# Nanobody substitutions against an intein-encoded DNA endonuclease-like protein

The surface covered by this nanobody was a largely hydrophobic patch of strands, bordered by loops with polar and charged side chains. It belonged to an intein-encoded DNA endonuclease-like protein from Pedobacter, possibly a single domain of it. Every structure and effect below came from computer prediction, and none was measured.

Target sequence: MSNATSLPFEICTKVISEVEVGEVVANLGKILEIEEAPQAYCLVIERLGEKQVIKFEKHTLLILISNENVIHMNMEGEI

Starting nanobody: QVQLQESGGGLVQAGGSLRLSCAASGRTSSIQLMAWFRQTPGKEREFVAAIFWSSGDTLYADSVKGRLTISRGNAKNTVSLQMNVLKPDDTAVYYCAALAEDSDLMKAYWGQGTQVTVSS

A model of the two together, with the target as the first chain:
Amino acid sequence: MSNATSLPFEICTKVISEVEVGEVVANLGKILEIEEAPQAYCLVIERLGEKQVIKFEKHTLLILISNENVIHMNMEGEI
Amino acid sequence: QVQLQESGGGLVQAGGSLRLSCAASGRTSSIQLMAWFRQTPGKEREFVAAIFWSSGDTLYADSVKGRLTISRGNAKNTVSLQMNVLKPDDTAVYYCAALAEDSDLMKAYWGQGTQVTVSS
Repeated sequence: MSNATSLPFEICTKVISEVEVGEVVANLGKILEIEEAPQAYCLVIERLGEKQVIKFEKHTLLILISNENVIHMNMEGEI
Repeated sequence: QVQLQESGGGLVQAGGSLRLSCAASGRTSSIQLMAWFRQTPGKEREFVAAIFWSSGDTLYADSVKGRLTISRGNAKNTVSLQMNVLKPDDTAVYYCAALAEDSDLMKAYWGQGTQVTVSS
């Protein structure tokens, strides 16, 4: 989202087998769960409080951002 | 089921400009993003720039910010990489990539690469 990109961030890429819970995939969101299946990696990703499950082909390169300031406030004092 | 074809590479003097293009064909309706990567001999493939299809948002590696610009091309399912103020360090094979959904599985597709050589 254009409004979310006003904050500083660092960019790296990783093969999907090397990503970790808590890392943020560019334009998709924060990784909450990772499950390796025979033909795919299944990631549970959270963006703006909504979760989705996305399956990726193995060996996919993902673009990761260090954007810890994007998600930090809601009305209840949670991320 | 996505095929990518790069074009526009070549030899250019330092300080010069070059425009790369990448055309996607096949099952292009499910493309989520397109990107450019580059690789020099003996090194790992390096991220350069990406454009996210639905939002139009762009993302750049720090080493290229302000000099390289990714944009949607005029032709359908095409992206361009405008490369300005080129440096010898920009010499590499440039690969176009697309991330697209195929039968509920996100797959990465790659072109064959195009050589960019920046002479001093």

Numbering runs sequentially along each chain, with no antibody scheme. Residues belong to the nanobody unless marked as the target's.

## Trial 1

The substitutions were M to G at position 106 and K to Y at position 107, both in CDR3. M106 had formed backbone hydrogen bonds with target K55 and E57 and packed against target F56, while K107 lay against target E57.

The variant ranked lower than the starting design and had no reliable binding pose. Glycine may have loosened the backbone pairing, though tyrosine could also have contributed.

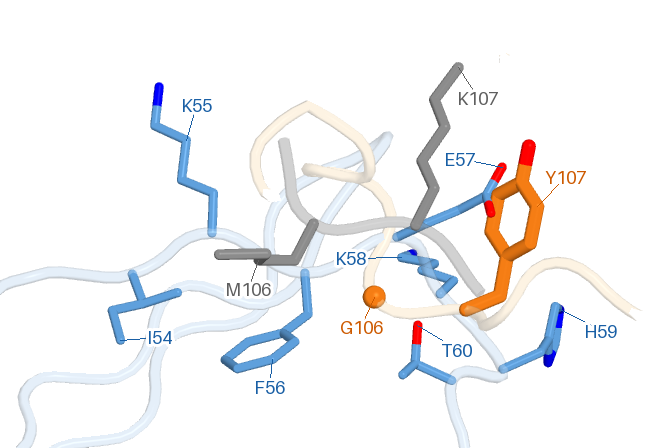
Positions 106 (M to G) and 107 (K to Y), overlaid on the earlier pose near target K55, F56 and E57, with old side chains gray, new ones orange and the target blue. Dashes in these pictures mark polar contacts in a single prediction; the discussion ignores those that don't recur across predictions.

## Trial 2

This trial combined F to R at position 52 with K to R at position 107. In CDR2, F52 had rested on target A26 and N27, while K107 touched target E57.

Computed binding went down, and the placement became uncertain. Since position 107 stayed positive, burying a charge at 52 seemed the likelier problem.

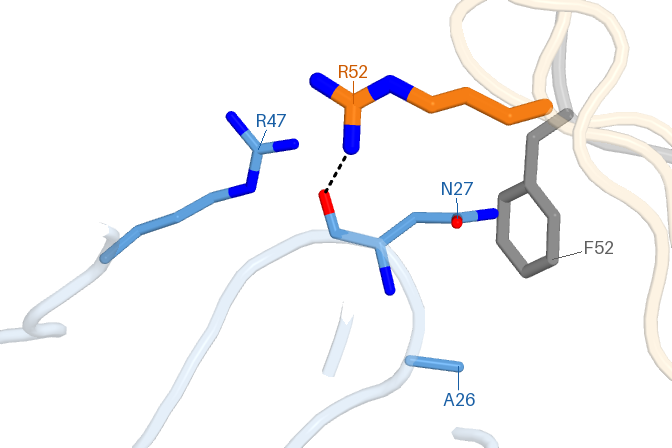
F to R at position 52, with target A26, N27 and R47.

## Trial 3

The changes were F to I at position 52, L to S at position 59 and L to I at position 105. The old side chains had contacted target A26 and N27, target I11, and target K55 to E57, respectively.

This underperformed in silico, with no dependable pose. Serine offered less hydrophobic surface and isoleucine branches closer to the backbone, so packing may have suffered at several sites.

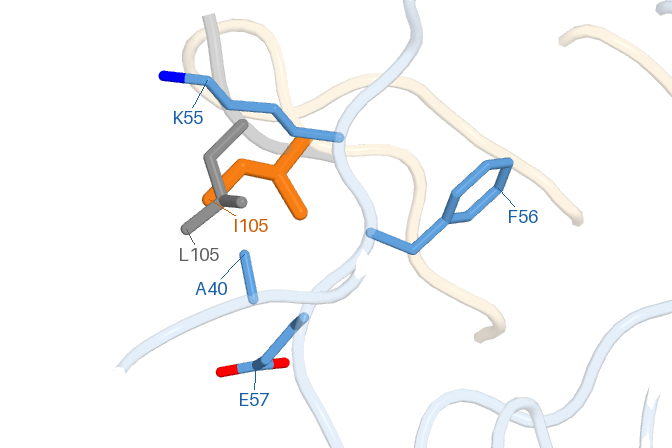
L to I at position 105, with target A40, K55, F56 and E57.

## Trial 4

L to Y at position 59 accompanied L to M at position 105. These leucines had covered target I11 and target K55 to E57, respectively.

The result was a predicted loss without a settled pose. Both replacements could still pack hydrophobically, so shape may have mattered.

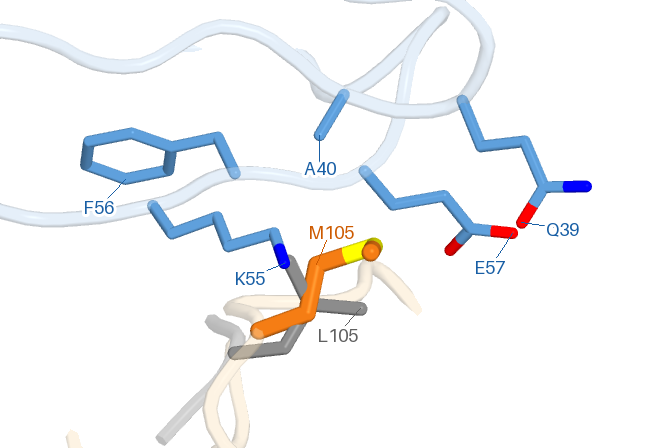
L to M at position 105, near target K55, F56 and E57.

## Trial 5

The substitutions were F to E at position 52, M to A at position 106 and A to S at position 108. F52 had packed against target A26 and N27, M106 against target F56, and A108 only grazed target T60.

The design scored below the start and could not be placed reliably. Losing two large hydrophobic side chains was a plausible cause.

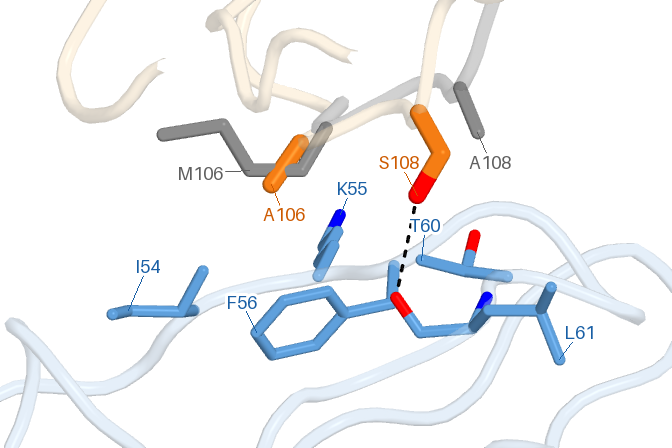
M to A at position 106 and A to S at position 108, near target F56, T60 and L61.

## Trial 6

F to E at position 52 and M to A at position 106 returned as a pair, replacing the side chains on target A26, N27 and F56.

Computed binding dropped sharply, again with an uncertain pose. The milder loss in trial 5 hinted that S108 had helped, though no trustworthy structure showed how.

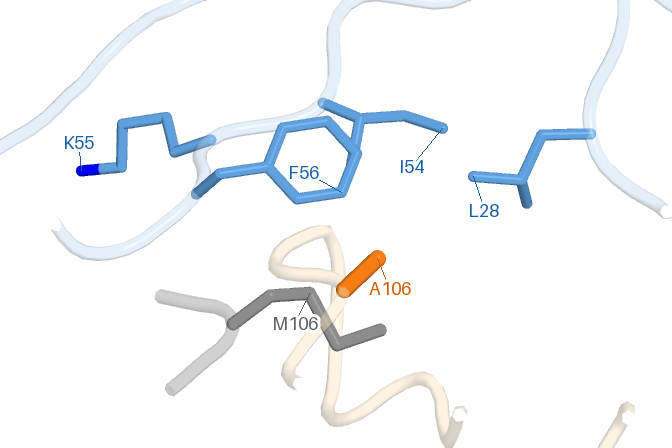
M to A at position 106, with target L28, I54, K55 and F56.

## Trial 7

Here F to E at position 52, beside target A26 and N27, joined K to E at position 107, beside target E57.

A large predicted loss followed, with no credible pose. E107 may have repelled target E57, while E52 put a charge where a ring had packed.

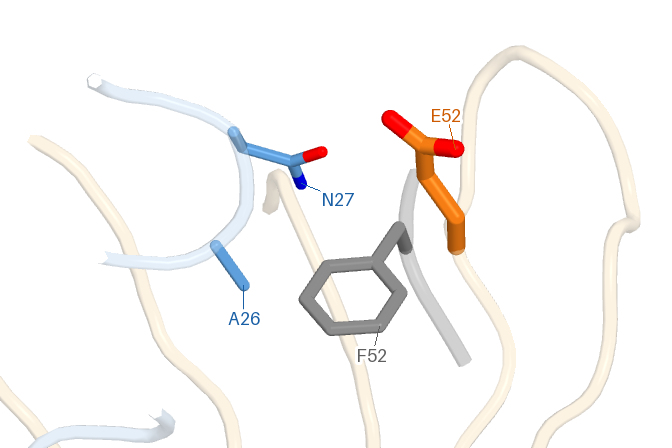
F to E at position 52, with target A26 and N27.

## Trial 8

CDR3 received L to I at position 99 and L to A at position 105. L99 had brushed target T60, whereas L105 lay across target K55 to E57.

The variant ranked lower, and its placement was unresolved. Alanine probably could not cover the surface that leucine had.

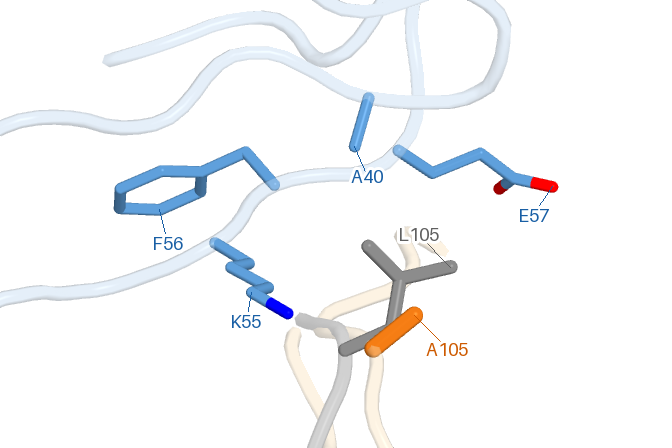
L to A at position 105, overlaid on the earlier pose near target K55, F56 and E57.

## Trial 9

CDR2 received S to N at position 55 and D to L at position 57. S55 had only skimmed target N27, and D57 had no consistent partner.

The pair outperformed the start in silico and became the current lead. N55 hydrogen-bonded to target N27, which L57 touched lightly. The longer amide's reach may have helped, as might removing the aspartate's charge.

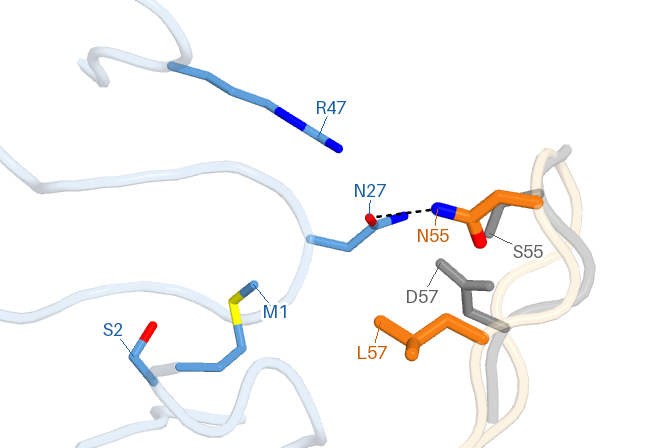
S to N at position 55 and D to L at position 57, near target N27 and R47.

## Trial 10

Q to N at position 32, in CDR1, came with M to L at position 106. Q32 had lacked a steady contact, while M106 paired with target K55 and E57 and packed against target F56.

The variant scored far below the current lead, with no reliable pose. Branched leucine may have fitted less well than flexible methionine.

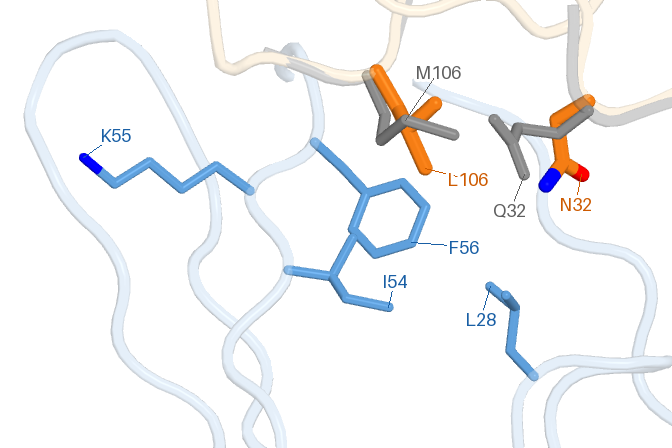
M to L at position 106 and Q to N at position 32, with target L28, I54 and F56.

## Trial 11

The substitutions were S to Y at position 54, which had grazed target N27, and M to S at position 106, which had rested on target F56.

Computed binding went down steeply, and no pose was convincing. Serine probably sacrificed hydrophobic packing, and tyrosine may have crowded CDR2.

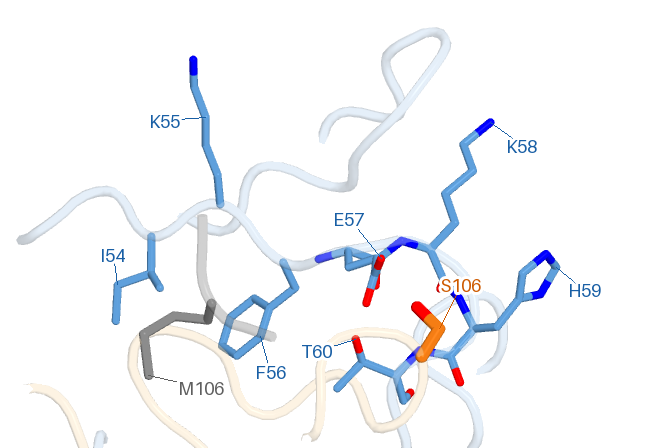
M to S at position 106, overlaid on the earlier pose near target I54, K55 and F56.

## Trial 12

A to I at position 50 was paired with L to A at position 105. A50 had made slight contact with target I63, while L105 covered target K55 to E57.

This ranked far lower and lacked a dependable pose. Shortening L105 was again a suspect, alongside added bulk at 50.

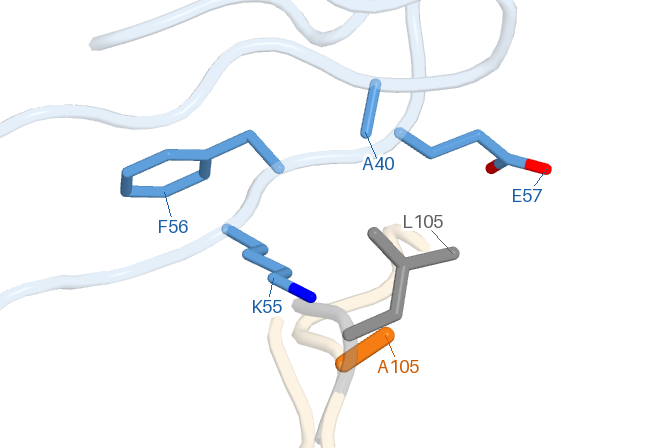
L to A at position 105, overlaid on the earlier pose near target A40, K55 and F56.

## Trial 13

The changes were N to S at position 55, L to S at position 57 and M to Q at position 106. N55 had hydrogen-bonded to target N27, L57 had brushed it, and M106 had packed against target F56.

The predicted loss was large and the placement unclear. Glutamine approximates methionine's length, but its polar tip may have suited the aromatic neighbor poorly. The CDR2 changes also undid trial 9.

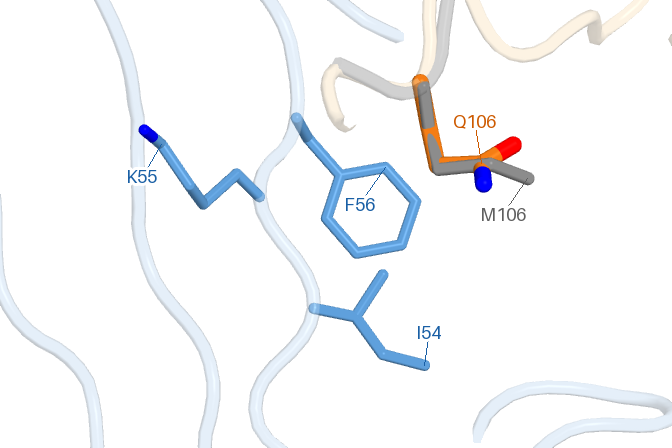
M to Q at position 106, with target I54, K55 and F56.

## Trial 14

This trial combined F to I at position 52, N to S at position 55 and M to E at position 106. F52 and N55 had both engaged target N27, while M106 sat against target F56.

It underperformed heavily in silico, with no settled pose. A carboxylate beside hydrophobic target I54 and F56 was one plausible cost.

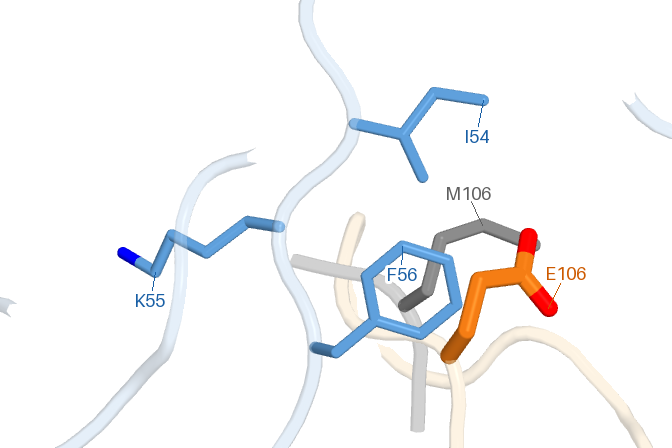
M to E at position 106, with target I54, K55 and F56.

## Trial 15

F to N at position 52 came with M to F at position 106, replacing the residues on target A26 and N27 and on target F56, respectively.

The design scored below the current lead, although it held a pose. F106 kept the backbone pairing and packed against target L28, I54 and F56. N52 and Q32 hydrogen-bonded to target N27, while N55 lost its bond. The added contacts did not explain the decline.

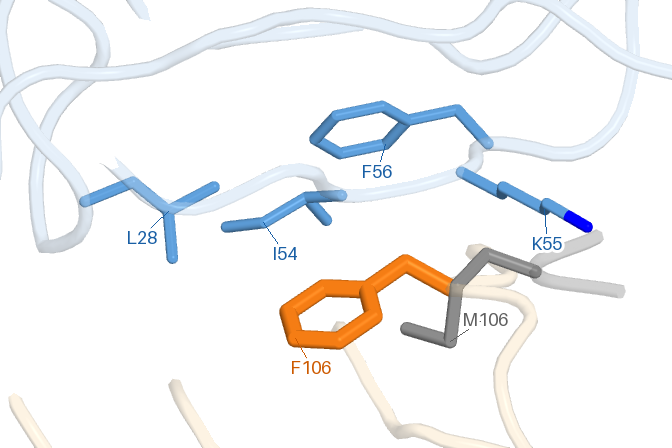
M to F at position 106, with target L28, I54, K55 and F56.

## Trial 16

The substitutions were A to S at position 50, N to E at position 55 and D to S at position 104. A50 had grazed target I63, N55 had hydrogen-bonded to target N27, and D104 had brushed target K55.

Computed binding went down. Both serines kept the light contacts, and E55 formed a salt bridge with target R47. That bridge may not have repaid the lost hydrogen bond, or the charge removed near target K55.

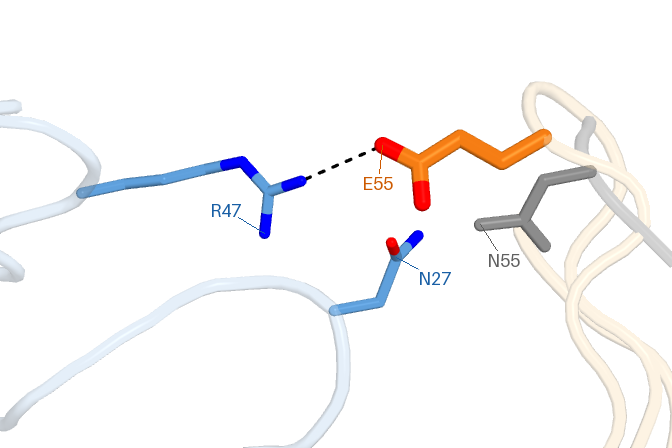
N to E at position 55, with target N27 and R47.

## Trial 17

The changes were F to P at position 52, L to V at position 57 and A to T at position 108. F52 had packed against target A26 and N27, while L57 and A108 only skimmed target N27 and E57, respectively.

A large predicted gain made this the current lead. P52 rested on target N27, V57 reached target G77, and T108 hydrogen-bonded to the backbone of target L61. Q32 now hydrogen-bonded to target N27, which N55 released, and packed against target L28. Compact proline may have let CDR1 approach while threonine anchored CDR3, but no substitution was tested alone.

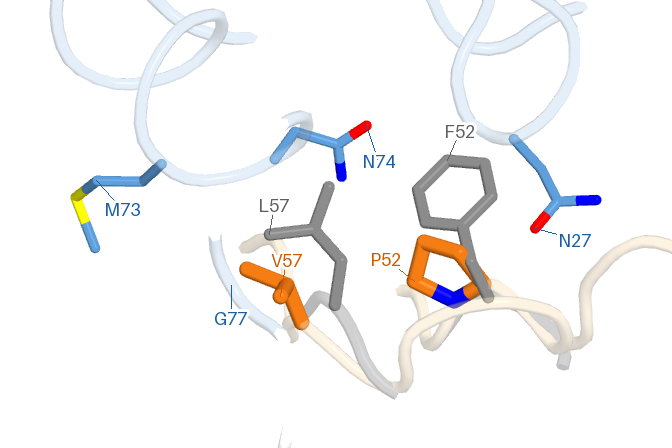
F to P at position 52 and L to V at position 57, with the old binder overlaid on the new pose near target N27, M73 and G77.

## Trial 18

This trial introduced N to A at position 55, L to F at position 59 and L to V at position 99. In the current lead, N55 had hydrogen-bonded to the backbone of target N74, L59 had packed against target I11 and I65, and L99 against target L62.

The variant ranked far lower. F59 added target A26 to its contacts, but A55 and V99 had no steady partners. Q32 lost a hydrogen bond to target N27 and its contact with target L28, and L33 left target A26. The shorter side chains probably cost contacts, and the ring may have displaced CDR1.

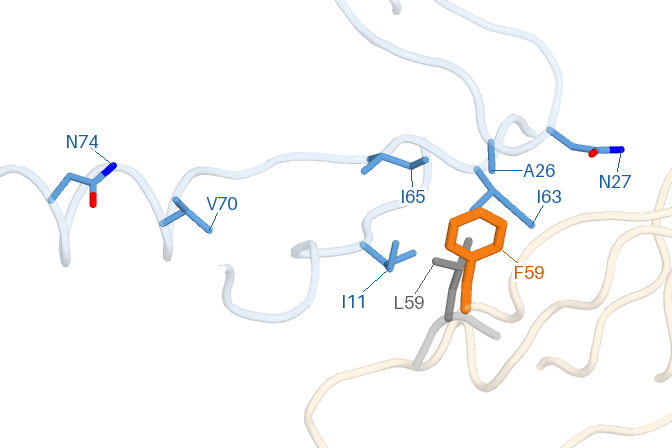
L to F at position 59, with target I11, A26, I63 and I65.

## Trial 19

CDR1 received Q to N at position 32 and L to I at position 33. Q32 had hydrogen-bonded to target N27 and touched target L28, while L33 packed against target A26 and I63.

The pair scored above the current lead and replaced it. N32 hydrogen-bonded to the backbone of target N27 and packed against target N27 and L28. I33 touched the target only lightly, and S54 lost its bonds to target N27. The shorter amide may have fitted this loop more closely, which would point toward L106 as the problem in trial 10, albeit in a different background.

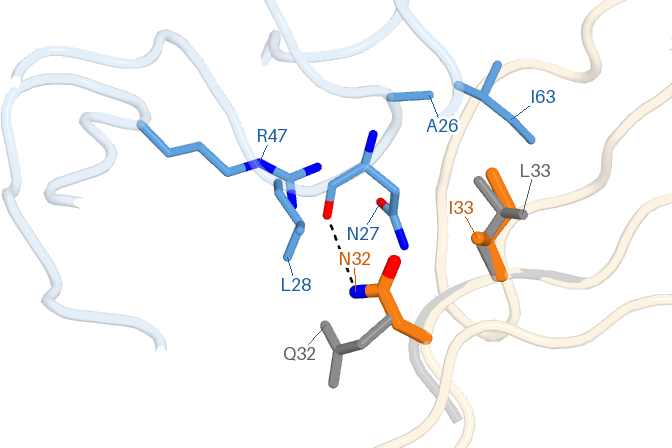
Q to N at position 32 and L to I at position 33, near target A26, N27 and L28.

## What the predictions favored

The best design came from trial 19 and ranked far higher than the start, with a confidently modelled interface. It carried N32, I33, P52, N55, V57 and T108.

Final nanobody: QVQLQESGGGLVQAGGSLRLSCAASGRTSSINIMAWFRQTPGKEREFVAAIPWSNGVTLYADSVKGRLTISRGNAKNTVSLQMNVLKPDDTAVYYCAALAEDSDLMKTYWGQGTQVTVSS

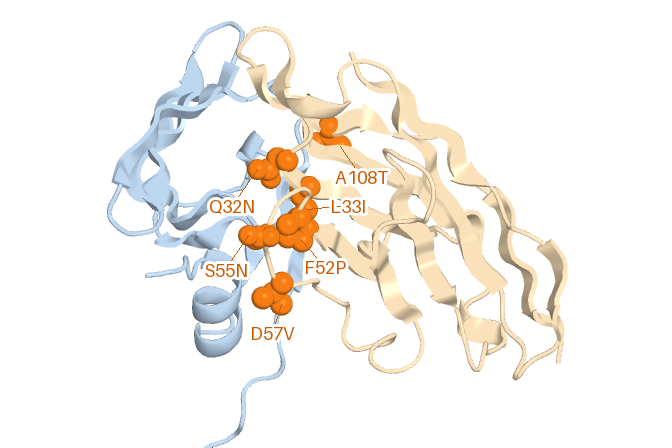
The final complex, with the target pale blue, the binder pale orange and side chains that differ from the start as orange spheres.

The predictions favored hydrophobic coverage of the target's strands. Framework F37, F47 and W110, never varied, covered target I11, T13, L61 and I63, while L59 met target I65 and L99 met target L62.

In CDR3, they favored leucine at 105, lysine at 107 beside target E57, and methionine at 106, which packed against target I54 and F56 while pairing its backbone with target K55 and E57. Threonine at 108 supplied a hydroxyl for the backbone of target L61.

Around target N27, the preferred combination was a short amide at 32 and compact proline at 52, with asparagine kept at 55 and valine at 57 against target M73.

The predictions argued against replacing L59, L105 or M106, putting a charge at 52, or placing an acid beside target E57. Because substitutions always came in groups, these remained inferences about individual positions.